# A nanobody against chorismate mutase, edit by edit

The starting design is a 113-residue nanobody modelled against one face of an actinomycete chorismate mutase, with CDR2 lying across two helices and CDR3 reaching toward an acidic patch.

Target sequence: MLALRGATQVASNDPHEIVRATTELLRELVTRNALDPADLISIWFTASPDLTAAYPARAAREMGFVDVPLMCASEIDVPGGSPRAVRVLIHTHSARPRAEAAHVYLHGAASLRPDLVTGAPAGSVEA

Starting nanobody: DVQLQASGGGSVQAGGSLRLSCVASQNLSILYSMGWYRQVPGSQRERVALIFANFAFFAGSVEGRFTISRDNAKNSIYLQMNNLKPEDSAVYYCRARKKGRYWGQGTQVTVSS

Computed backbone of the complex, before any changes:
Amino acid sequence: MLALRGATQVASNDPHEIVRATTELLRELVTRNALDPADLISIWFTASPDLTAAYPARAAREMGFVDVPLMCASEIDVPGGSPRAVRVLIHTHSARPRAEAAHVYLHGAASLRPDLVTGAPAGSVEA
Amino acid sequence: DVQLQASGGGSVQAGGSLRLSCVASQNLSILYSMGWYRQVPGSQRERVALIFANFAFFAGSVEGRFTISRDNAKNSIYLQMNNLKPEDSAVYYCRARKKGRYWGQGTQVTVSS
């Protein structure tokens, strides 16, 4: 079993932006980890407290992940926390070791884990 | 019981193109993930492309060169391979998966320098 993390940041509390950015994040996690939807155990989404316009899990349902249990939660409102953030935690069947997990941090969220941004040159946050 | 028939392999010069086809014996729901895998002797099968619903995913080594499509009316998926390189030479397999896994027969792709 393997757990995968990801995060992204949206420009505003807008339902289209939340769903688009979450779709982008999920696509990168699937691609970089060679995931198969049939192996997914669960997908957990969190949103910073300033994101209220859509459930990030809507992105997964629209991508066709209808057999995978999905959960959304609001993050605790810790002062100084990152604004407009969507985070994801995936559990999947896998024989791959934890060290091979490709965690994905997009846009403003890349600054949270610079050690996990693979292949990016200095000053770049693109996938 | 799902049967898959892969075809379209062959030999091509580097820089050339090939199109692989995979036909299923029955209509598959959108809940099946469909994909192409390749294997070089002595190695494990490696995923090249996956299509799930209308979303496509590719291995980094083929990104931008390969495309995958599904034709549900013909129970088929296709892999368009452009700008082929010698390292793309392998036996290619199509696969359908939901709870069970179903594999097609291999089709050889050989890319010469």

Numbering is sequential along each chain, not by an antibody scheme. Every structure and binding outcome described here comes from a prediction model, and none has been measured.

In CDR2, F52 rests against the target's P37, G64 and F65, F55 against its R27 and M63, and F57 against its R27 and V30, while the backbone of A56 hydrogen-bonds to target R27. The rest is mostly polar. Target D36 takes a hydrogen bond from CDR1's S33 and salt bridges from CDR3's R95 and R97, and R97 also reaches target A38 and D39. Framework R47 hydrogen-bonds to the target backbone at A34 and L35.

Each step edits the current lead and is compared with it. Edits always refer to the nanobody.

## Step 1: L31E, A53P, R97G

With L31E, A53P and R97G, predicted affinity is far lower, and the model cannot place the nanobody reliably. Glycine cannot make R97's salt bridges, E31 would bring negative charge near target D67, and proline constrains CDR2. Any of these could contribute. The starting design remains the current lead.

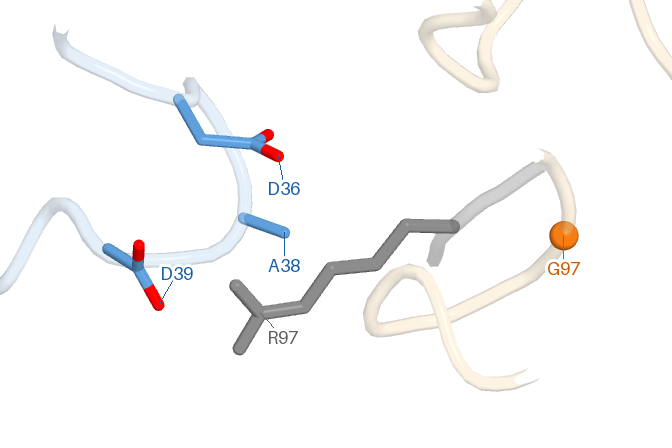
R97G near target D36, A38 and D39, laid onto the earlier pose; close-ups show old side chains in gray, new ones in orange and target residues in blue. The close-ups each come from a single predicted structure, whose polar contacts are dashed; the text goes by what most predictions agree on, which may be fewer bonds.

## Step 2: F57Q

F57Q is predicted to be damaging and is not kept. Glutamine gives up the ring's packing against target R27 and V30 for a hydrogen bond to the target's L35 backbone. That bond apparently does not repay the lost nonpolar contact.

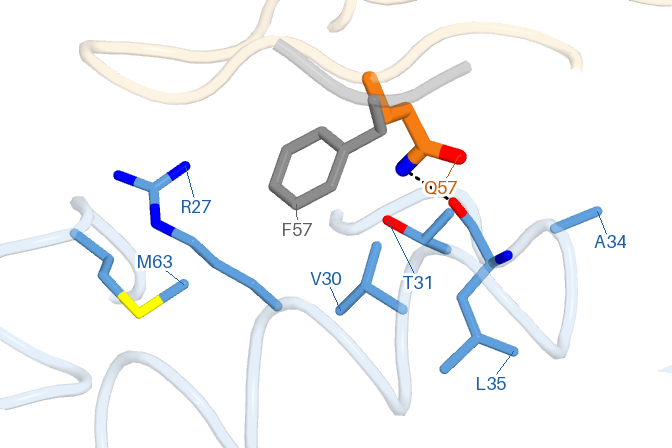
F57Q with target R27, V30, T31, A34, L35 and M63.

## Step 3: A56L, R97Y, R101S

A56L, R97Y and R101S together lower predicted affinity and are set aside. The pose shifts, and position 56 loses its backbone bond to target R27. Y97 trades the salt bridges for a hydrogen bond to target D67, while framework Y37 replaces S33 as a partner for target D36. Position 101 makes no lasting contact either way.

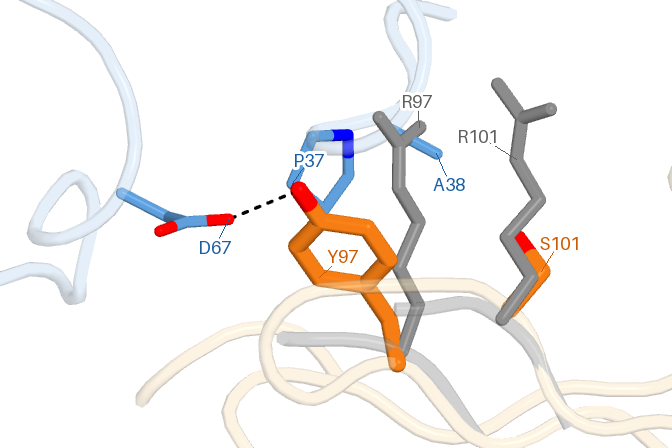
R97Y and R101S with target P37, A38 and D67, the old binder laid onto the new pose.

## Step 4: F57L, R95F

The pair F57L and R95F is predicted to destabilize the complex, so the current lead stands. Leucine still covers target R27 and V30, but F95 only grazes target D36. The lost salt bridge is the likelier cause, though the edits are not separated.

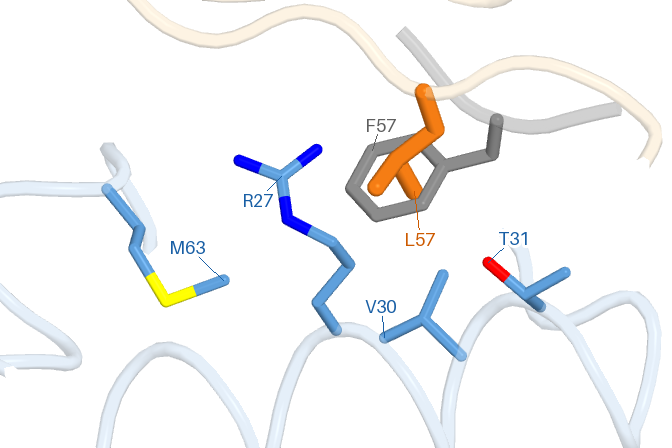
F57L with target R27, V30, T31 and M63.

## Step 5: R97Y

R97Y alone gives lower predicted affinity and is dropped. Tyrosine lies against target A38 and D67 and hydrogen-bonds to the latter. Nanobody Y32 picks up target V66, and R101 pairs with target D39. In this background, those gains seem not to offset R97's lost salt bridges.

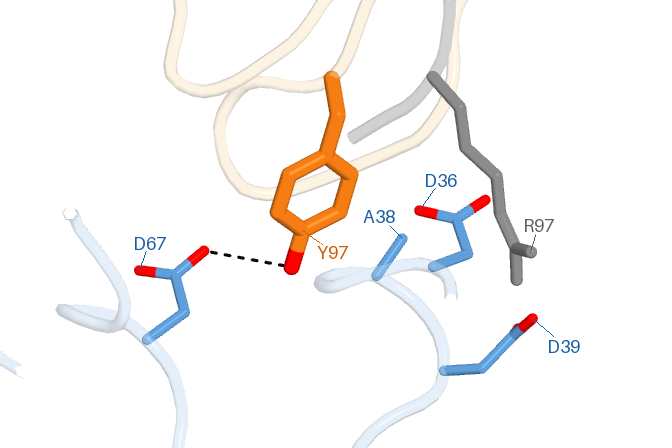
R97Y with target D36, A38, D39 and D67.

## Step 6: A53M, A56W

Combining A53M with A56W is predicted to be damaging, and neither is retained. M53 reaches target G64, while W56 merely preserves the backbone bond to target R27. Elsewhere R97 loses its salt bridge to target D36, suggesting that the added bulk disturbs how the nanobody sits.

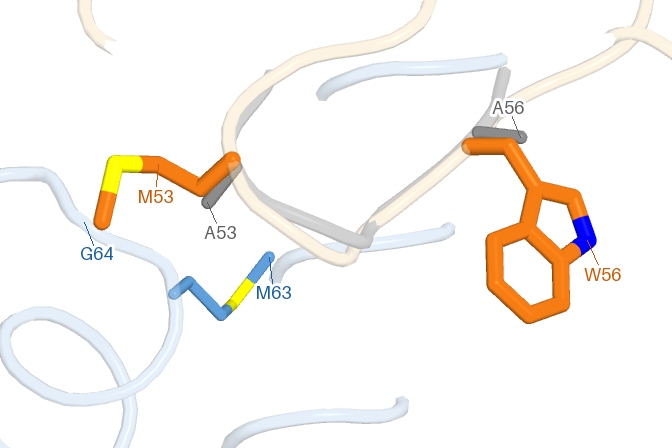
A53M and A56W with target M63 and G64.

## Step 7: F55W, R101H

F55W and R101H are predicted to be tolerated, without displacing the current lead. The larger ring keeps target R27 and M63 and adds T23, while H101 stays clear. CDR2 also meets the target's C-terminal A122 and V125, but R47 loses its bond to the target's A34 backbone. Position 55 appears to have room for a bigger aromatic.

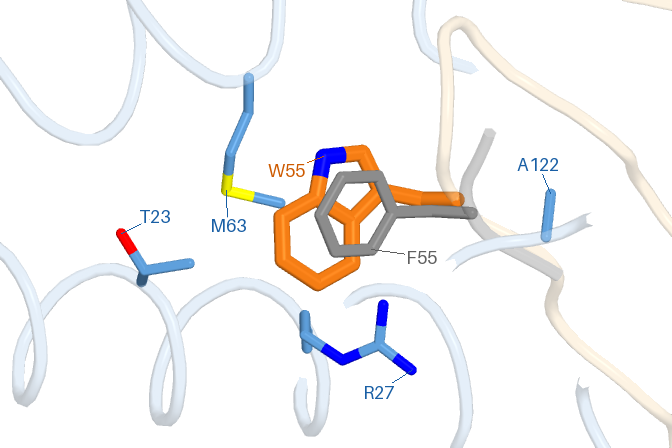
F55W with target T23, R27, M63 and A122, the old binder laid onto the new pose.

## Step 8: F55V, R97D

Predicted affinity falls with F55V and R97D, which are discarded. Valine scarcely reaches target R27 and M63, and D97 sets a negative charge beside target D36. S33 and R47 lose hydrogen bonds too. R101 pairs with target D36, and Y32 and L50 meet target P37, but this apparently cannot compensate.

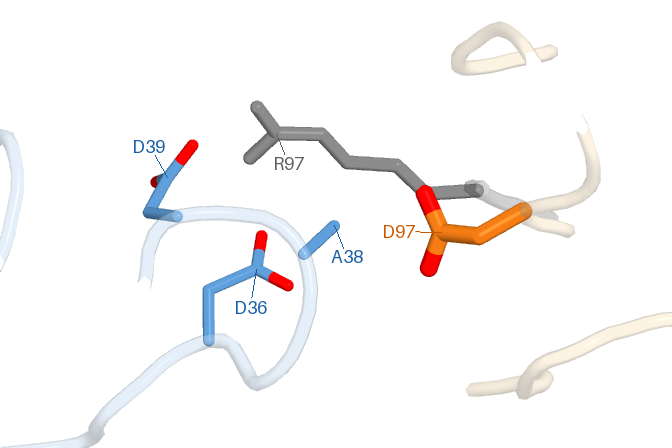
R97D with target D36, A38 and D39.

## Step 9: R97T

R97T leaves predicted affinity about the same, and the current lead is unchanged. Threonine keeps only the contact with target A38, but Y32 settles against target P37 and A38, and R47 bonds to the target's V30 backbone. R97's salt bridges therefore look replaceable when neighbours make up the difference.

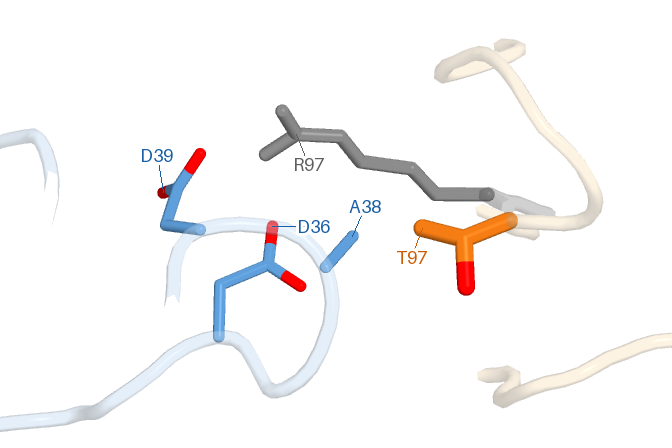
R97T with target D36, A38 and D39.

## Step 10: F52L, F58Y

F52L with F58Y is predicted to be advantageous, and this becomes the current lead. Leucine covers the same target P37, G64 and F65, while position 58 still only brushes target T31. S33 and L50 close onto target P37 and R97 onto D36, though R47 loses its bond to target A34. The smaller leucine may allow closer seating, but neither edit is tested alone.

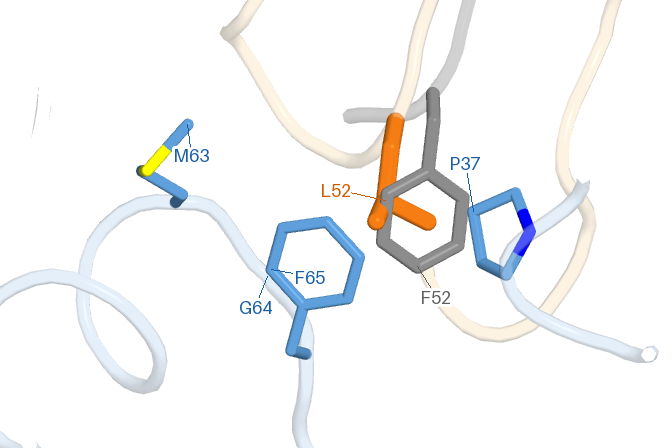
F52L with target P37, M63, G64 and F65.

## Step 11: R97Y

R97Y now raises predicted affinity and is carried forward. The ring lies across target P37 and A38, giving up the salt bridges, and S33 loses its contacts with target D36 and P37. The reversal from step 5 suggests that F52L and F58Y change what suits position 97, perhaps by bringing the ring against the proline.

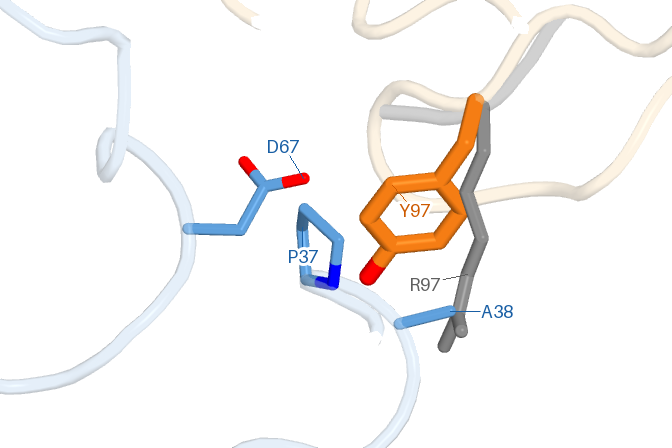
R97Y with target P37, A38 and D67, the old binder laid onto the new pose.

## Step 12: M34V, F55Y

M34V and F55Y are predicted to be neutral and are not adopted. Position 34 has no persistent target contact, and Y55 covers target T23, R27 and M63 just as phenylalanine does. R101 gains packing and a backbone hydrogen bond at target A38, to no evident benefit.

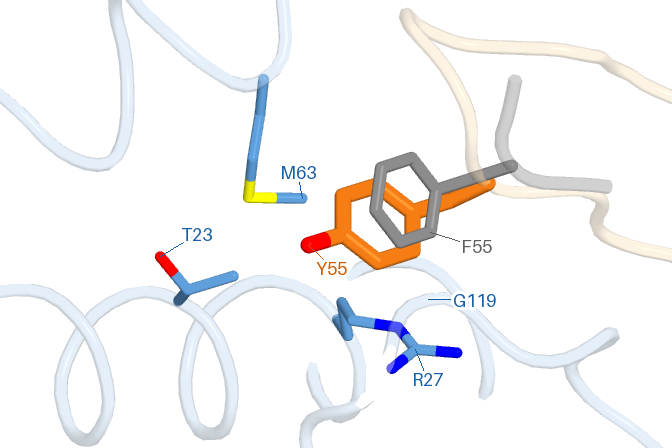
F55Y with target T23, R27, M63 and G119, the old binder laid onto the new pose.

## Step 13: F55S, R95E, R101L

F55S, R95E and R101L are predicted to destabilize the complex severely, leaving no dependable binding geometry. The ring over target T23, R27 and M63 goes, as do the salt bridges from R95 to target D36 and R101 to target D39. E95 would probably also repel D36. The current lead stays.

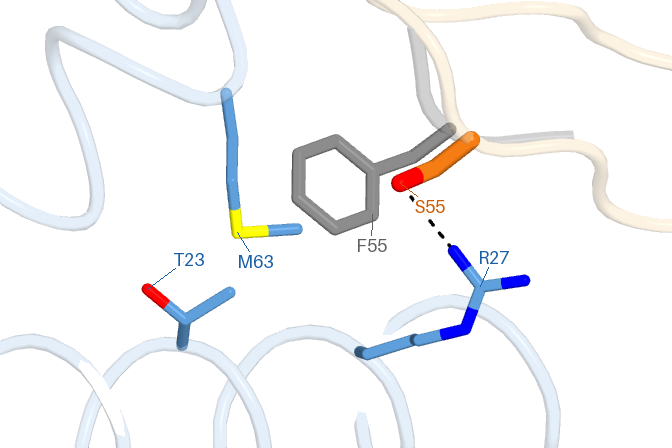
F55S with target T23, R27 and M63.

## Step 14: L52R, A53K, Y97N

After L52R, A53K and Y97N, predicted affinity is much lower and the placement is uncertain, so all are dropped. Long charged side chains replace nonpolar ones facing target P37 and M63 through F65, where they could be costly to bury. Asparagine also offers less cover for target P37 and A38.

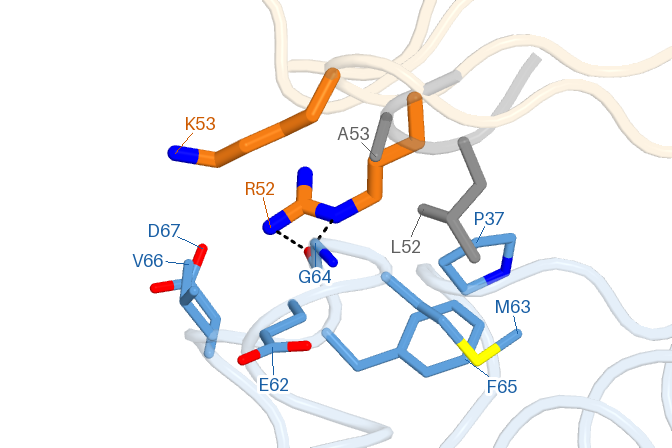
L52R and A53K with target P37 and E62 through D67.

## Step 15: F57V, Y97L, R101M

The combination of F57V, Y97L and R101M is predicted to be damaging and goes no further. The pose shifts, with V57 leaving target R27 for A34 and F55 losing target T23. L97 keeps target P37 and A38, but M101 cannot pair with target D39. The shorter valine may let CDR2 slip along the helix.

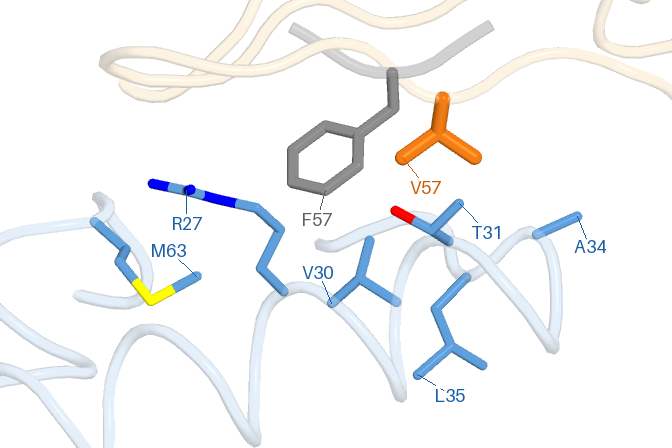
F57V with target R27, V30, T31, A34, L35 and M63.

## Step 16: A53L, F55L, Y97I

A53L, F55L and Y97I sharply reduce predicted affinity, and the current lead holds. L53 gains target G64 and a backbone bond to target M63, but L55 no longer reaches target T23 and I97 loses target P37. The aliphatic side chains seem to cover these surfaces less well, though the contacts hardly explain so large a fall.

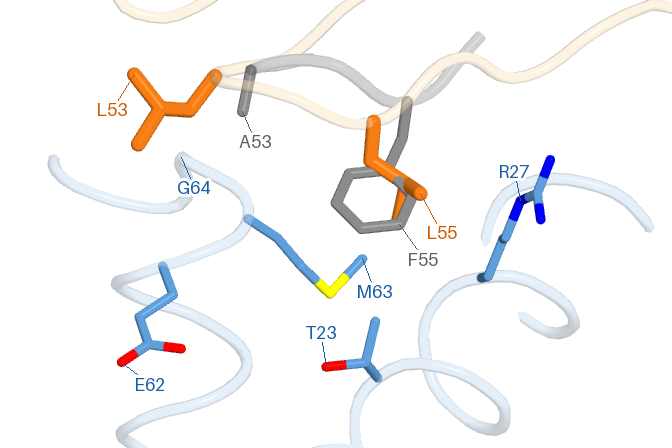
F55L and A53L with target T23, R27, E62, M63 and G64.

## Step 17: L31R, L52S, F55G

L31R, L52S and F55G are predicted to be highly damaging and are rejected. No trustworthy pose emerges. Serine and glycine remove much of CDR2's nonpolar contact surface, and arginine replaces a leucine lying against target V66. The combined loss of packing is a plausible cause.

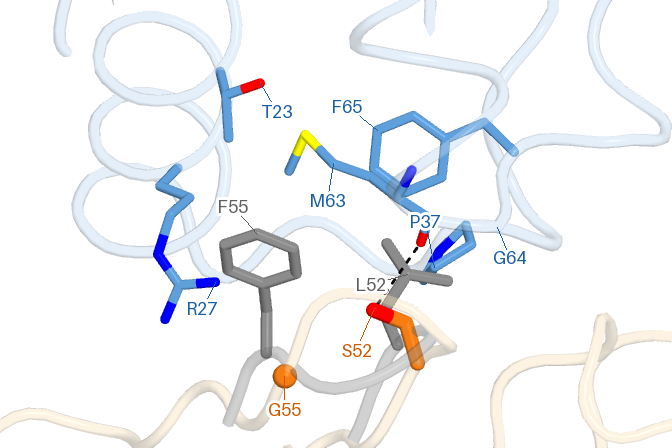
L52S and F55G with target T23, R27, P37, M63, G64 and F65.

## Step 18: Y32I, A53N, G100R

Y32I, A53N and G100R are predicted to stabilize the complex and give a new current lead. Where Y32 had no stable contact, I32 nestles against target V66 and D67. N53 exchanges packing against target M63 for a hydrogen bond to the target's E62 backbone, while R100 stays unengaged. Y97 adds target D67, and R101 adds target A38. Better contact along the target's E62 to D67 stretch probably underlies the gain.

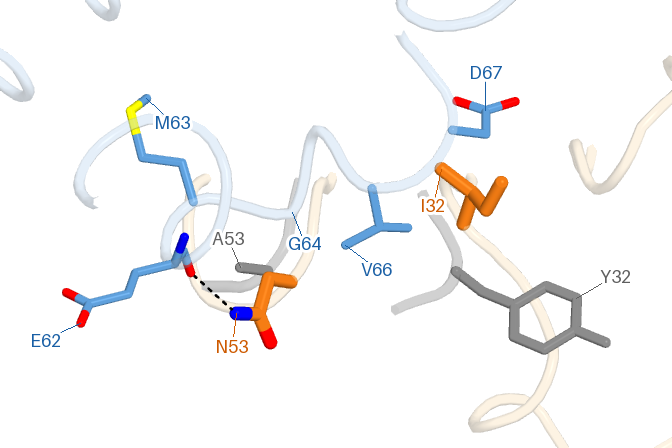
Y32I and A53N with target E62, M63, G64, V66 and D67.

## Step 19: F55Y, A56L, R101S

Predicted affinity is higher with F55Y, A56L and R101S, and all are kept. Y55 retains target T23, R27 and M63, L56 makes no lasting contact, and S101 gives up salt bridges to target D36 and D39. L50 leaves target P37, but S33 regains target D36 and P37, and R47 bonds to the target's V30 backbone. Any benefit seems indirect, since the edited side chains' own contacts do not explain it.

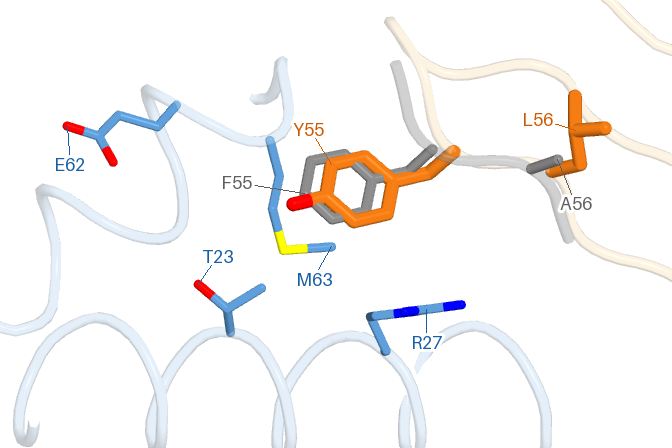
F55Y and A56L with target T23, R27, E62 and M63.

## The final design

The best design overall is that of step 19, with a confidently modelled interface and far higher predicted affinity than the start. It carries Y32I, F52L, A53N, F55Y, A56L, F58Y, R97Y, G100R and R101S.

Final nanobody: DVQLQASGGGSVQAGGSLRLSCVASQNLSILISMGWYRQVPGSQRERVALILNNYLFYAGSVEGRFTISRDNAKNSIYLQMNNLKPEDSAVYYCRAYKKRSYWGQGTQVTVSS

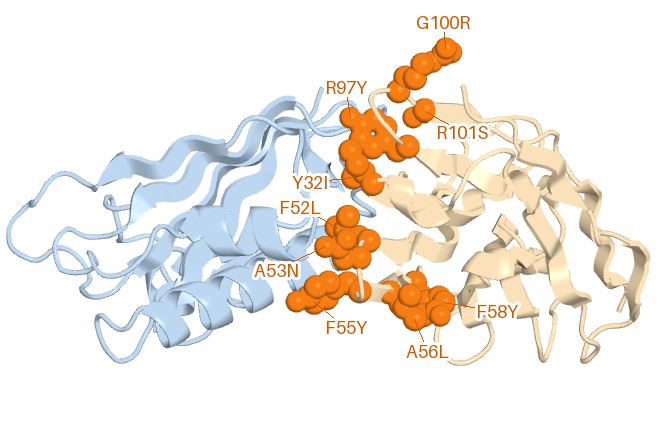
The final complex, with the target in pale blue, the nanobody in pale orange and side chains that differ from the start as orange spheres.

## What this target wants from a binder

The predictions favor nonpolar cover around a polar core. In CDR2, that means an aromatic at 55 over target T23, R27 and M63, phenylalanine at 57 over target R27, V30 and T31, and leucine at 52 against target P37 and M63 through F65. Alongside them, the final design places I32 against target P37, V66 and D67, and N53 at the target's E62 backbone.

At the acidic patch, they favor keeping R95, which finally pairs with both target D36 and D39. S33 and Y37 also hydrogen-bond to target D36, and R47 holds the nearby target backbone. Further salt bridges appear optional. Tyrosine at 97, over target P37, A38 and D67, is predicted to help once L52 and Y58 are present, but not in the starting background.

The predictions argue against negative charge near target D36, nonaromatic residues at 55, glutamine at 57, and charged or very small residues at 52. Most of these warnings come from combined edits, so they are less certain for any single position.